The target is the biotin carboxyl carrier protein of bacterial acetyl-CoA carboxylase, the component that carries the enzyme's biotin. The site combines a hydrophobic patch of leucine, proline, valine and methionine with a polar, acidic edge.

Target sequence: MSTTHDVTSPLPGTFYRAESPSSPPFVEVGASVSVGDTVGLVEVMKMFNPVTAEVAGTVVEICVESEDTVDAGDVLMRVEEG

Starting binder, a nanobody (VHH): QVQLVESGGGLVQPGGSLRLSCAASGFTSSNVLFAWFRQAPGKEREGVSWLWSPGGITTYVDSVKDRFTISRHNANNTVYLQMNMLKPEDTAIYYCAAAEFDPSRRGEPSEEYWGQGTQVTVSS

This is the structural model for those sequences.
């Protein structure tokens, strides 16, 4: 039985899937991640805060898109451990 | 009514330390982002450090990383900026700032607040 882990926003703000508009997204569905990998950014008060993976696994769902407004605790994507 | 009052600025030699304080009061929400910004003469105001009051997440710009520490003391409702290994390029007016977030409003601050600033001068 696999465990799915929610990657949540640490801060309110604007979510971005890539470092810049011309950059590829940090991750796509199906990507493998390790603990500490940057998987997104949340911008607030002119600060871009990296969102990092807390578990190793495979991205199975991306729940928000770039430029979406998020609250602290909102689920941004889901990672299946393993 | 929200008020932010900075103190602790002054003149210091290169390599020295200062601790800035921001007495913060009047918030109606526990969801507050605290920040320190600075503005050197002839330059744009730039962010320095941020602290998200729920959970205590902190962030720093690269130029001050490992030298500055933002913290908050809940008992006296004060936000601090400990500045170590100061350099002449750190000379600026330092502003305490805060953004208050209403739990009923998705991801947008209901209000942003700014202090009047405190001068930090690092002279060689």
């Amino acid at each position: 039985m696999s465990t799915t882990h929610d990657v949540t926003s640490p801060l309110p703000g604007t979510f971005y899937r890539a470092e810049s508009p011309s950059s590829p997204p940090f991750v796509e569905v199906g990507a493998s991640v390790s603990v500490g990998d940057t998987v997104g950014l949340v911008e607030v008060m002119k600060m871009f805060n990296p969102v990092t993976a807390e578990v190793a696994g495979t991205v199975v769902e991306i729940c928000v898109e770039s430029e979406d407004t998020v609250d602290a605790g909102d689920v941004l994507m889901r990672v299946e451990e393993g | 009514q929200v008020q932010l009052v900075e103190s602790g600025g002054g003149l210091v030699q290169p390599g020295g330390s200062l601790r800035l304080s921001c007495a913060a009061s009047g918030f109606t929400s526990s969801n507050v982002l605290f920040a320190w910004f600075r503005q050197a003469p002839g330059k744009e105001r730039e962010g320095v450090s941020w602290l998200w009051s729920p959970g205590g997440i902190t962030t720093y710009v690269d130029s001050v990383k490992d030298r500055f520490t933002i913290s908050r003391h809940n008992a006296n409702n004060t936000v601090y900026l400990q500045m170590n290994m100061l350099k002449p390029e750190d000379t600026a007016i330092y502003y305490c700032a805060a953004a208050e977030f209403d739990p009923s409003r998705r991801g947008e601050p209901s209000e942003e607040y700014w202090g009047q600033g405190t001068q930090v001068t690092v002279s060689s």

Numbering is sequential along each chain and follows no antibody scheme. At the outset, the binder's CDR loops and framework Phe37 cover target Pro10, Leu11, Pro12, Val44, Met45, Met47 and Ala72, while CDR3 also reaches target Thr69, Asp71 and Asp74. Each mutant is built on the current lead, initially the starting binder, and all edited residues are the binder's. All structures and outcomes are computational predictions, untested by experiment.

## Mutant 1: positions 35 and 106

In p.Ala35Leu + p.Arg106Asp, the original CDR1 alanine touches target Met45, while the CDR3 arginine contacts target Thr69 and Asp71 and forms a salt bridge with Asp74. The sequence is predicted to bind more loosely. No reliable pose emerges. An aspartate facing two target carboxylates is plausibly repelled, although Leu35 may also contribute.

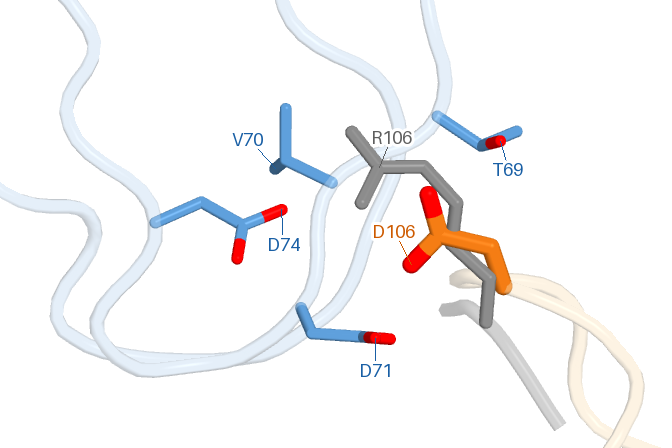
The p.Arg106Asp edit near target Thr69, Val70, Asp71 and Asp74, with the old side chain gray, the new one orange and target residues blue. These views use one predicted model apiece and draw its polar contacts as dashes; the text goes by what most predictions agree on, which may be fewer bonds.

## Mutant 2: positions 33 and 104

The pair p.Leu33Val + p.Ser104Glu replaces a CDR1 leucine lying against target Val44 and Met45, and a CDR3 serine with no persistent partner. These edits leave predicted binding essentially unaltered. Val33 keeps target Val44 and trades Met45 for Pro12, while Glu104 stays unengaged. One hydrophobic contact apparently substitutes for another.

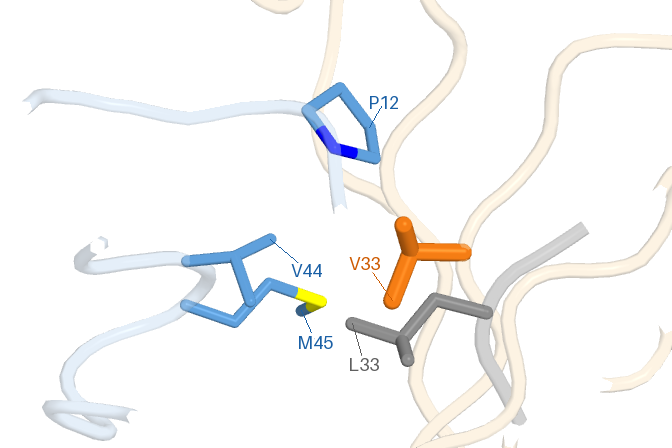
The p.Leu33Val edit with target Pro12, Val44 and Met45.

## Mutant 3: position 107

The binder is changed by p.Gly107Met, at a CDR3 glycine whose backbone hydrogen-bonds to target Asp71. What follows for predicted binding is impairment. The model cannot place this mutant with confidence. A side chain here may crowd the target or disfavor a backbone shape that glycine adopts easily.

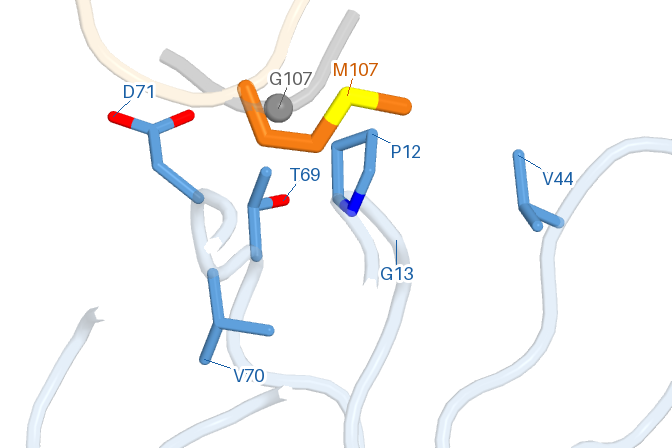
The p.Gly107Met edit with target Pro12, Gly13, Val44 and Thr69 to Asp71.

## Mutant 4: positions 35 and 106

The edits p.Ala35Tyr + p.Arg106Thr replace the alanine beside target Met45 and the arginine paired with target Asp74. The computed verdict is a loss, without a dependable pose. Threonine cannot form the salt bridge, and tyrosine may be too large for the alanine's space; the two effects cannot be separated.

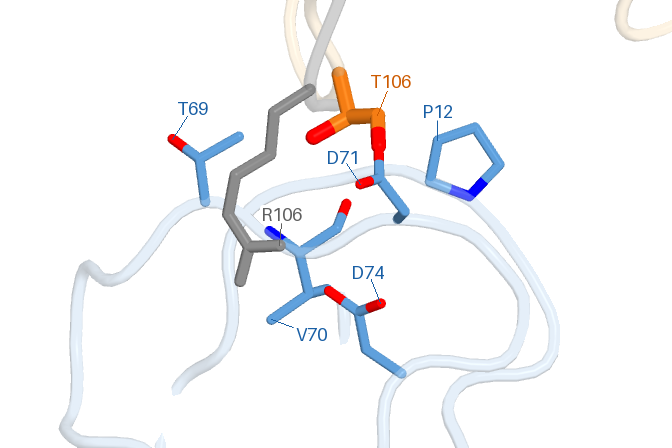
The p.Arg106Thr edit with target Pro12, Thr69, Val70, Asp71 and Asp74.

## Mutant 5: positions 59 and 108

In p.Thr59Trp + p.Glu108Val, the outgoing CDR2 threonine touches target Met47, and the CDR3 glutamate has no lasting contact. Relative to the current lead, the pair strengthens the predicted association, and both edits are carried forward. Trp59 grazes target Met47, Asn49 and Pro50, and Val108 rests against target Thr69. Binder Trp50 gains target Leu11 and a hydrogen bond to Asn49, while binder Leu33 shifts from Met45 to Leu11. Added nonpolar contact and one less negative charge near the acidic edge could both help.

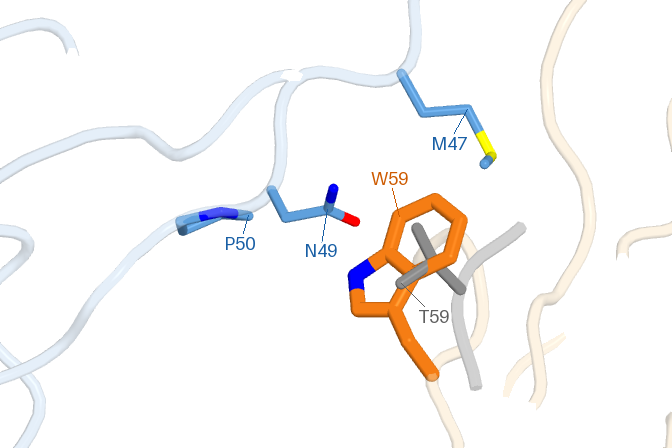
The p.Thr59Trp edit with target Met47, Asn49 and Pro50.

## Mutant 6: position 33

The edit p.Leu33Val, now alone, shortens a side chain touching target Leu11 and Val44. It yields a binder predicted to grip about as firmly as the current lead. Val33 meets target Leu11, Pro12 and Met45, and binder Phe101 picks up Val44, although binder Trp114 loses Met45. The patch seems to accommodate either branched side chain.

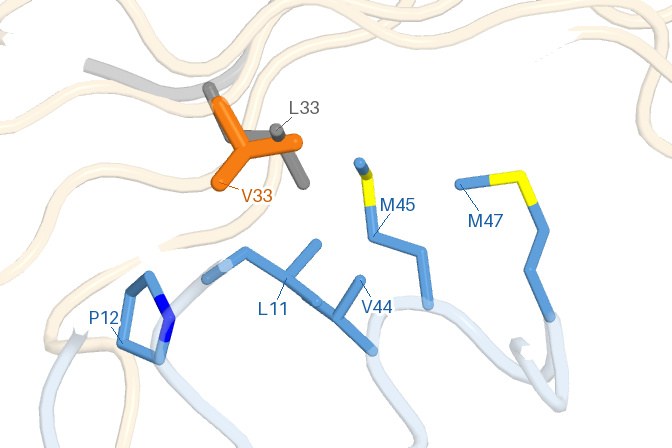
The p.Leu33Val edit with target Leu11, Pro12, Val44, Met45 and Met47.

## Mutant 7: position 33

With p.Leu33Ala, the same leucine against target Leu11 and Val44 is cut to a methyl group. This sequence is expected to bind more loosely. Ala33 only brushes target Met45, and contacts gained by binder Trp59 and Phe101 do not compensate. Since valine is tolerated, alanine probably falls below the size needed to fill this space.

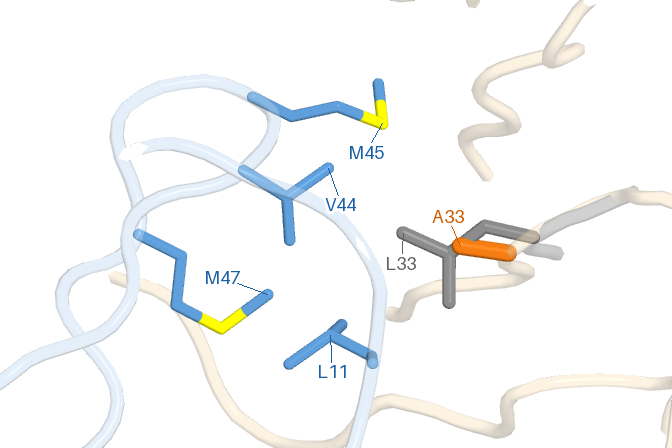
The p.Leu33Ala edit with target Leu11, Val44, Met45 and Met47.

## Mutant 8: positions 50 and 98

In p.Trp50Tyr + p.Ala98Thr, the CDR2 tryptophan contacts target Leu11, Met47 and Asn49, hydrogen-bonding to the last, and the CDR3 alanine skims target Met45. The edits reduce predicted binding. Tyr50 retains Leu11 and the hydrogen bond but loses Met47, while Thr98 remains marginal. Either the uncovered methionine or extra bulk at 98 could be responsible.

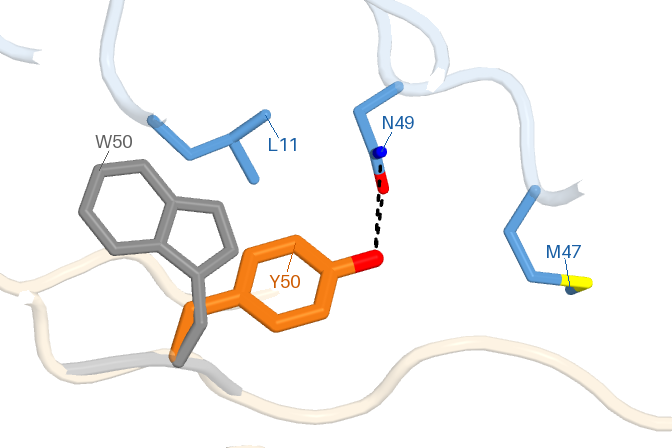
The p.Trp50Tyr edit with target Leu11, Met47 and Asn49, the old binder overlaid on the new pose.

## Mutant 9: positions 35 and 107

The binder is changed by p.Ala35Pro + p.Gly107Phe, at an alanine now just reaching target Met47 and the glycine bonded to target Asp71. The predicted result is impairment. Pro35 contacts target Met45 and Met47, and Phe107 contacts target Val70 and Asp71. However, the backbone hydrogen bonds from binder positions 106 and 107 disappear, as does the salt bridge to target Asp74. The ring may displace the loop, though proline could also distort its own strand.

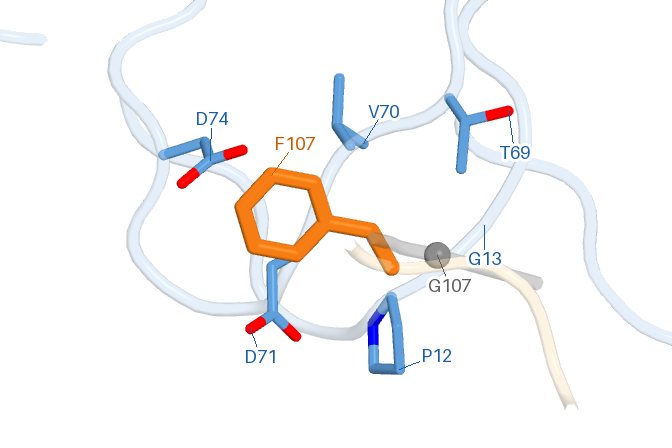
The p.Gly107Phe edit with target Pro12, Gly13, Thr69 to Asp71 and Asp74.

## Mutant 10: positions 52 and 106

The pair p.Trp52Leu + p.Arg106Lys replaces a CDR2 tryptophan against target Pro12 and Ala72, and the arginine engaging target Thr69, Asp71 and Asp74. The computed verdict is neutral. Leu52 touches target Leu11 and Pro12, and Lys106 preserves both the salt bridge and the backbone bond to Thr69. This suggests that positive charge matters more at 106 than arginine itself.

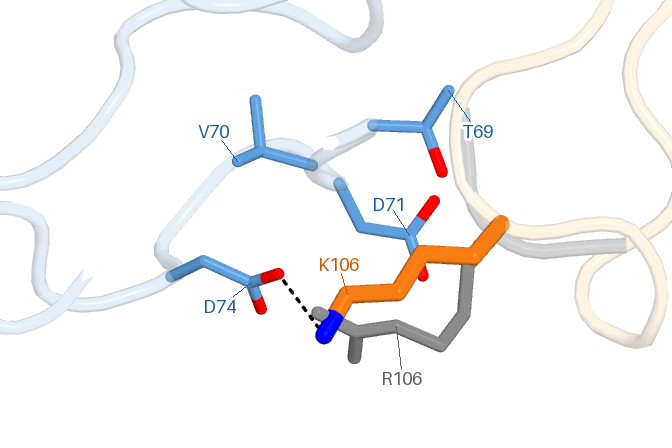
The p.Arg106Lys edit with target Thr69, Val70, Asp71 and Asp74.

## Mutant 11: position 98

The edit p.Ala98Asp alters an alanine in marginal contact with target Met45. Relative to the current lead, it greatly weakens the predicted association. No credible pose is obtained. So slight a contact hardly explains the loss; a carboxylate in a confined, nonpolar setting might disturb the base of CDR3.

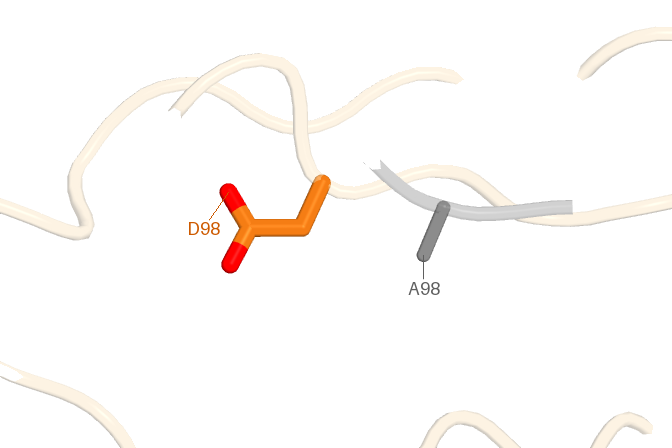
The p.Ala98Asp edit, with no target residue near enough to draw.

## Mutant 12: position 108

The edit p.Val108Leu lengthens the side chain resting against target Thr69. It yields a binder expected to hold the target about as firmly. Leu108 makes the same contact, so the extra carbon appears to find nothing further to engage.

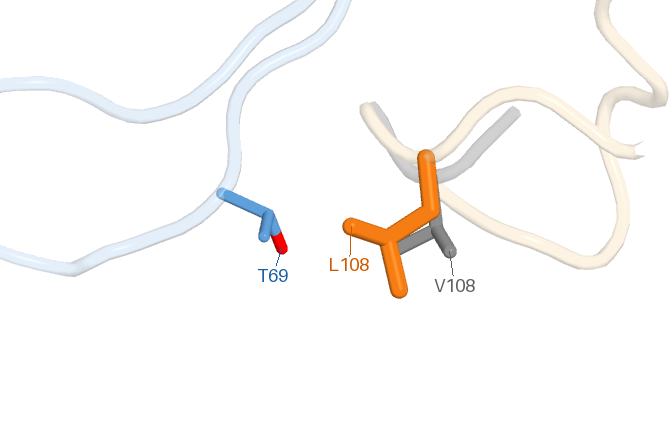
The p.Val108Leu edit with target Thr69.

## Mutant 13: positions 32 and 101

In p.Val32Ile + p.Phe101Tyr, the CDR1 valine has no regular partner, and the CDR3 phenylalanine lies against target Pro12. The sequence is predicted to bind more loosely. Tyr101 still touches Pro12 and Ile32 remains unengaged, so the contacts do not explain the decline.

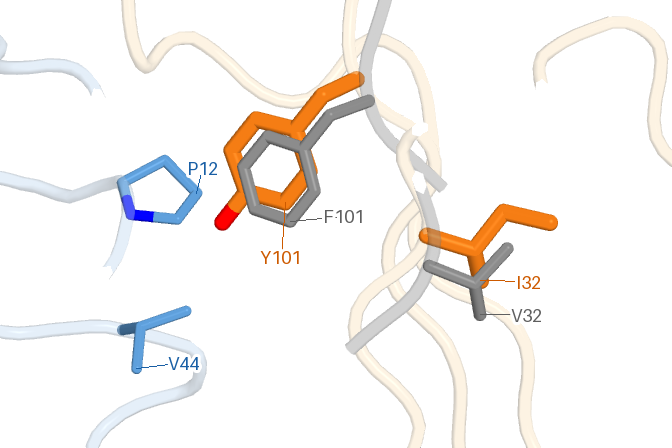
The p.Val32Ile + p.Phe101Tyr edits with target Pro12 and Val44.

## Mutant 14: position 107

The edit p.Gly107Asp places an acid where the glycine backbone bonds to target Asp71. In this binder, it sharply reduces predicted binding. Asp107 has no stable target contact, and the hydrophobic patch rearranges, with binder Leu33 and Trp50 losing target Leu11. Charge repulsion probably compounds the cost of adding any side chain here.

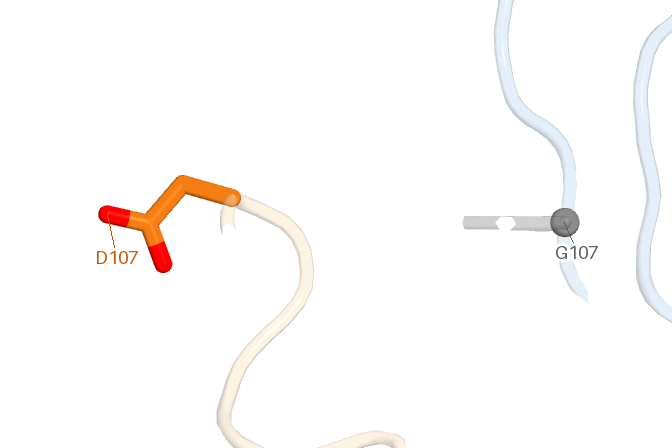
The p.Gly107Asp edit, with the old binder overlaid on the new pose and no target residue near enough to draw.

## Mutant 15: positions 98 and 107

The binder is changed by p.Ala98Thr + p.Gly107Ile, at the alanine near target Met45 and the glycine bonded to target Asp71. Severe impairment of binding is predicted. Thr98 remains peripheral. Ile107 touches target Thr69 but lacks the Asp71 bond, and binder Arg106 and Val108 lose their respective backbone bond and contact with Thr69. Loop displacement again seems likely, though Thr98 may share the blame.

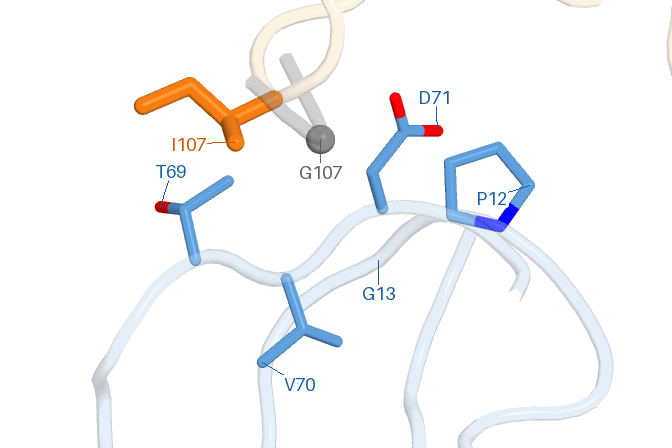
The p.Gly107Ile edit with target Pro12, Gly13 and Thr69 to Asp71.

## Mutant 16: positions 50 and 112

The pair p.Trp50Ile + p.Glu112Ile replaces the tryptophan spanning target Leu11, Met47 and Asn49, and a CDR3 glutamate against target Met45. The computed verdict is a gain, and both edits enter the current lead. Ile50 keeps only Met47, and Ile112 lightly touches Met45. Binder Trp52 and Ile57 now reach Leu11, which Leu33 relinquishes, and binder Trp59 settles against Met47. The smaller residue at 50 may let its neighbors close in, or removing a charge beside methionine may help; neither edit is isolated.

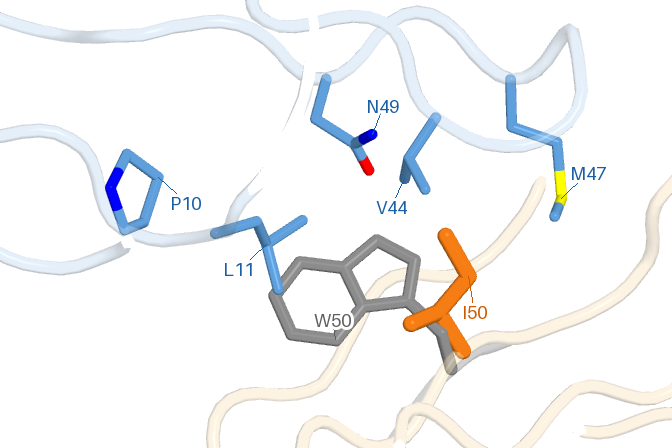
The p.Trp50Ile edit with target Pro10, Leu11, Val44, Met47 and Asn49.

## Mutant 17: positions 50 and 52

In p.Ile50Trp + p.Trp52Tyr, the outgoing isoleucine touches target Met47, and the outgoing tryptophan covers target Leu11, Pro12 and Ala72. Relative to the current lead, the pair weakens the predicted association. Trp50 recovers its earlier contacts, but Tyr52 and binder Ile57 lose Leu11, and binder Trp59 loses its hydrogen bond to target Asn49. The restored ring may compete with its neighbors, although Tyr52 could also be at fault.

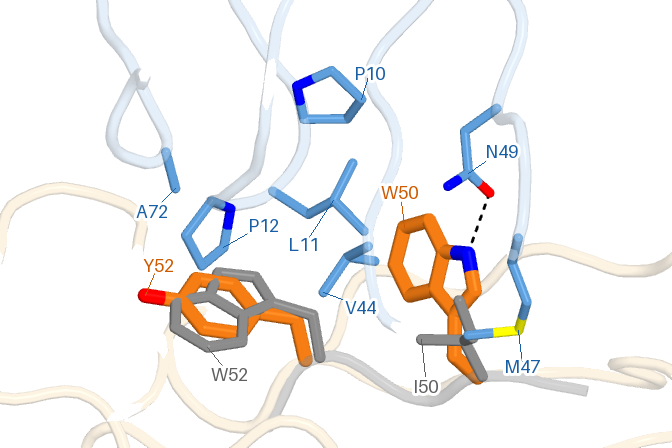
The p.Ile50Trp + p.Trp52Tyr edits with target Pro10 to Pro12, Val44, Met47, Asn49 and Ala72.

## Mutant 18: positions 52 and 99

The edits p.Trp52Met + p.Ala99Phe replace the tryptophan over target Leu11, Pro12 and Ala72, and a CDR3 alanine at the fringe of target Met45. They yield a binder predicted to grip far less firmly, with no trustworthy pose. Because leucine is tolerated at 52 in mutant 10, crowding by Phe99 is a plausible but unproven cause.

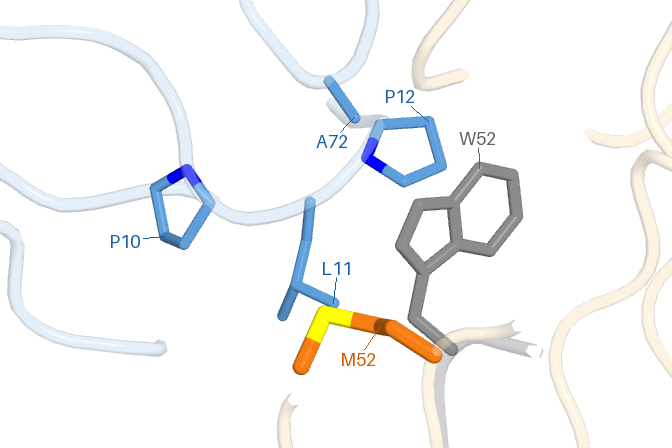
The p.Trp52Met edit with target Pro10, Leu11, Pro12 and Ala72, the mutant overlaid on the earlier design's pose.

## Mutant 19: position 57

The edit p.Ile57Tyr replaces a CDR2 isoleucine touching target Leu11. The sequence is predicted to bind more tightly and becomes the current lead. Tyr57 spans target Pro10, Leu11 and Asn49, and hydrogen-bonds to Asn49 as binder Trp59 gives up that bond. Binder Ile112 also closes on target Met45. Tyrosine probably suits this spot by pairing a ring for the nonpolar loop with a hydroxyl for the amide.

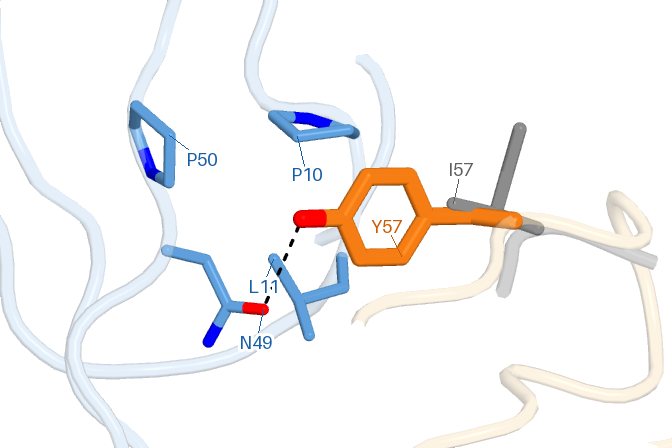
The p.Ile57Tyr edit with target Pro10, Leu11, Asn49 and Pro50.

## Final design and target preferences

The best design overall is mutant 19, carrying p.Trp50Ile + p.Ile57Tyr + p.Thr59Trp + p.Glu108Val + p.Glu112Ile. It is predicted to bind far better than the starting nanobody, through a confidently modelled interface.

Final sequence: QVQLVESGGGLVQPGGSLRLSCAASGFTSSNVLFAWFRQAPGKEREGVSILWSPGGYTWYVDSVKDRFTISRHNANNTVYLQMNMLKPEDTAIYYCAAAEFDPSRRGVPSEIYWGQGTQVTVSS

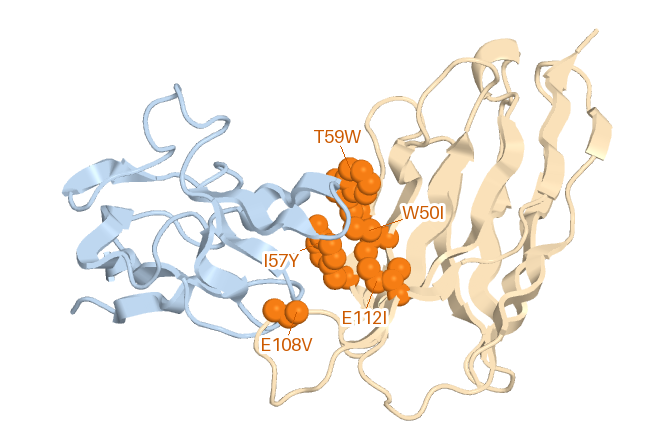
The final complex, with the target pale blue, the binder pale orange and side chains differing from the start as orange spheres.

The predictions favor broad nonpolar coverage of the target's hydrophobic patch. Binder Ile50, Trp52, Tyr57 and Trp59 together cover target Pro10 to Pro12, Met47, Asn49 and Ala72, with Tyr57 supplying a hydrogen bond. Binder Phe101 meets target Pro12, while Phe37, Ile112 and Trp114 surround target Met45. Position 33 accepts leucine or valine. Of the retained edits, only p.Ile57Tyr is supported on its own; the others are favored as pairs.

At the acidic edge, the predictions favor arginine or lysine at binder position 106 for target Asp74, glycine at 107 for the backbone bond to target Asp71, and valine or leucine at 108 against target Thr69. They argue against any side chain at 107, alanine at 33 and aspartate at 98. Less certainly, because the evidence comes from paired edits, they also discourage losing the positive charge at 106 or enlarging the alanines at 35, 98 and 99.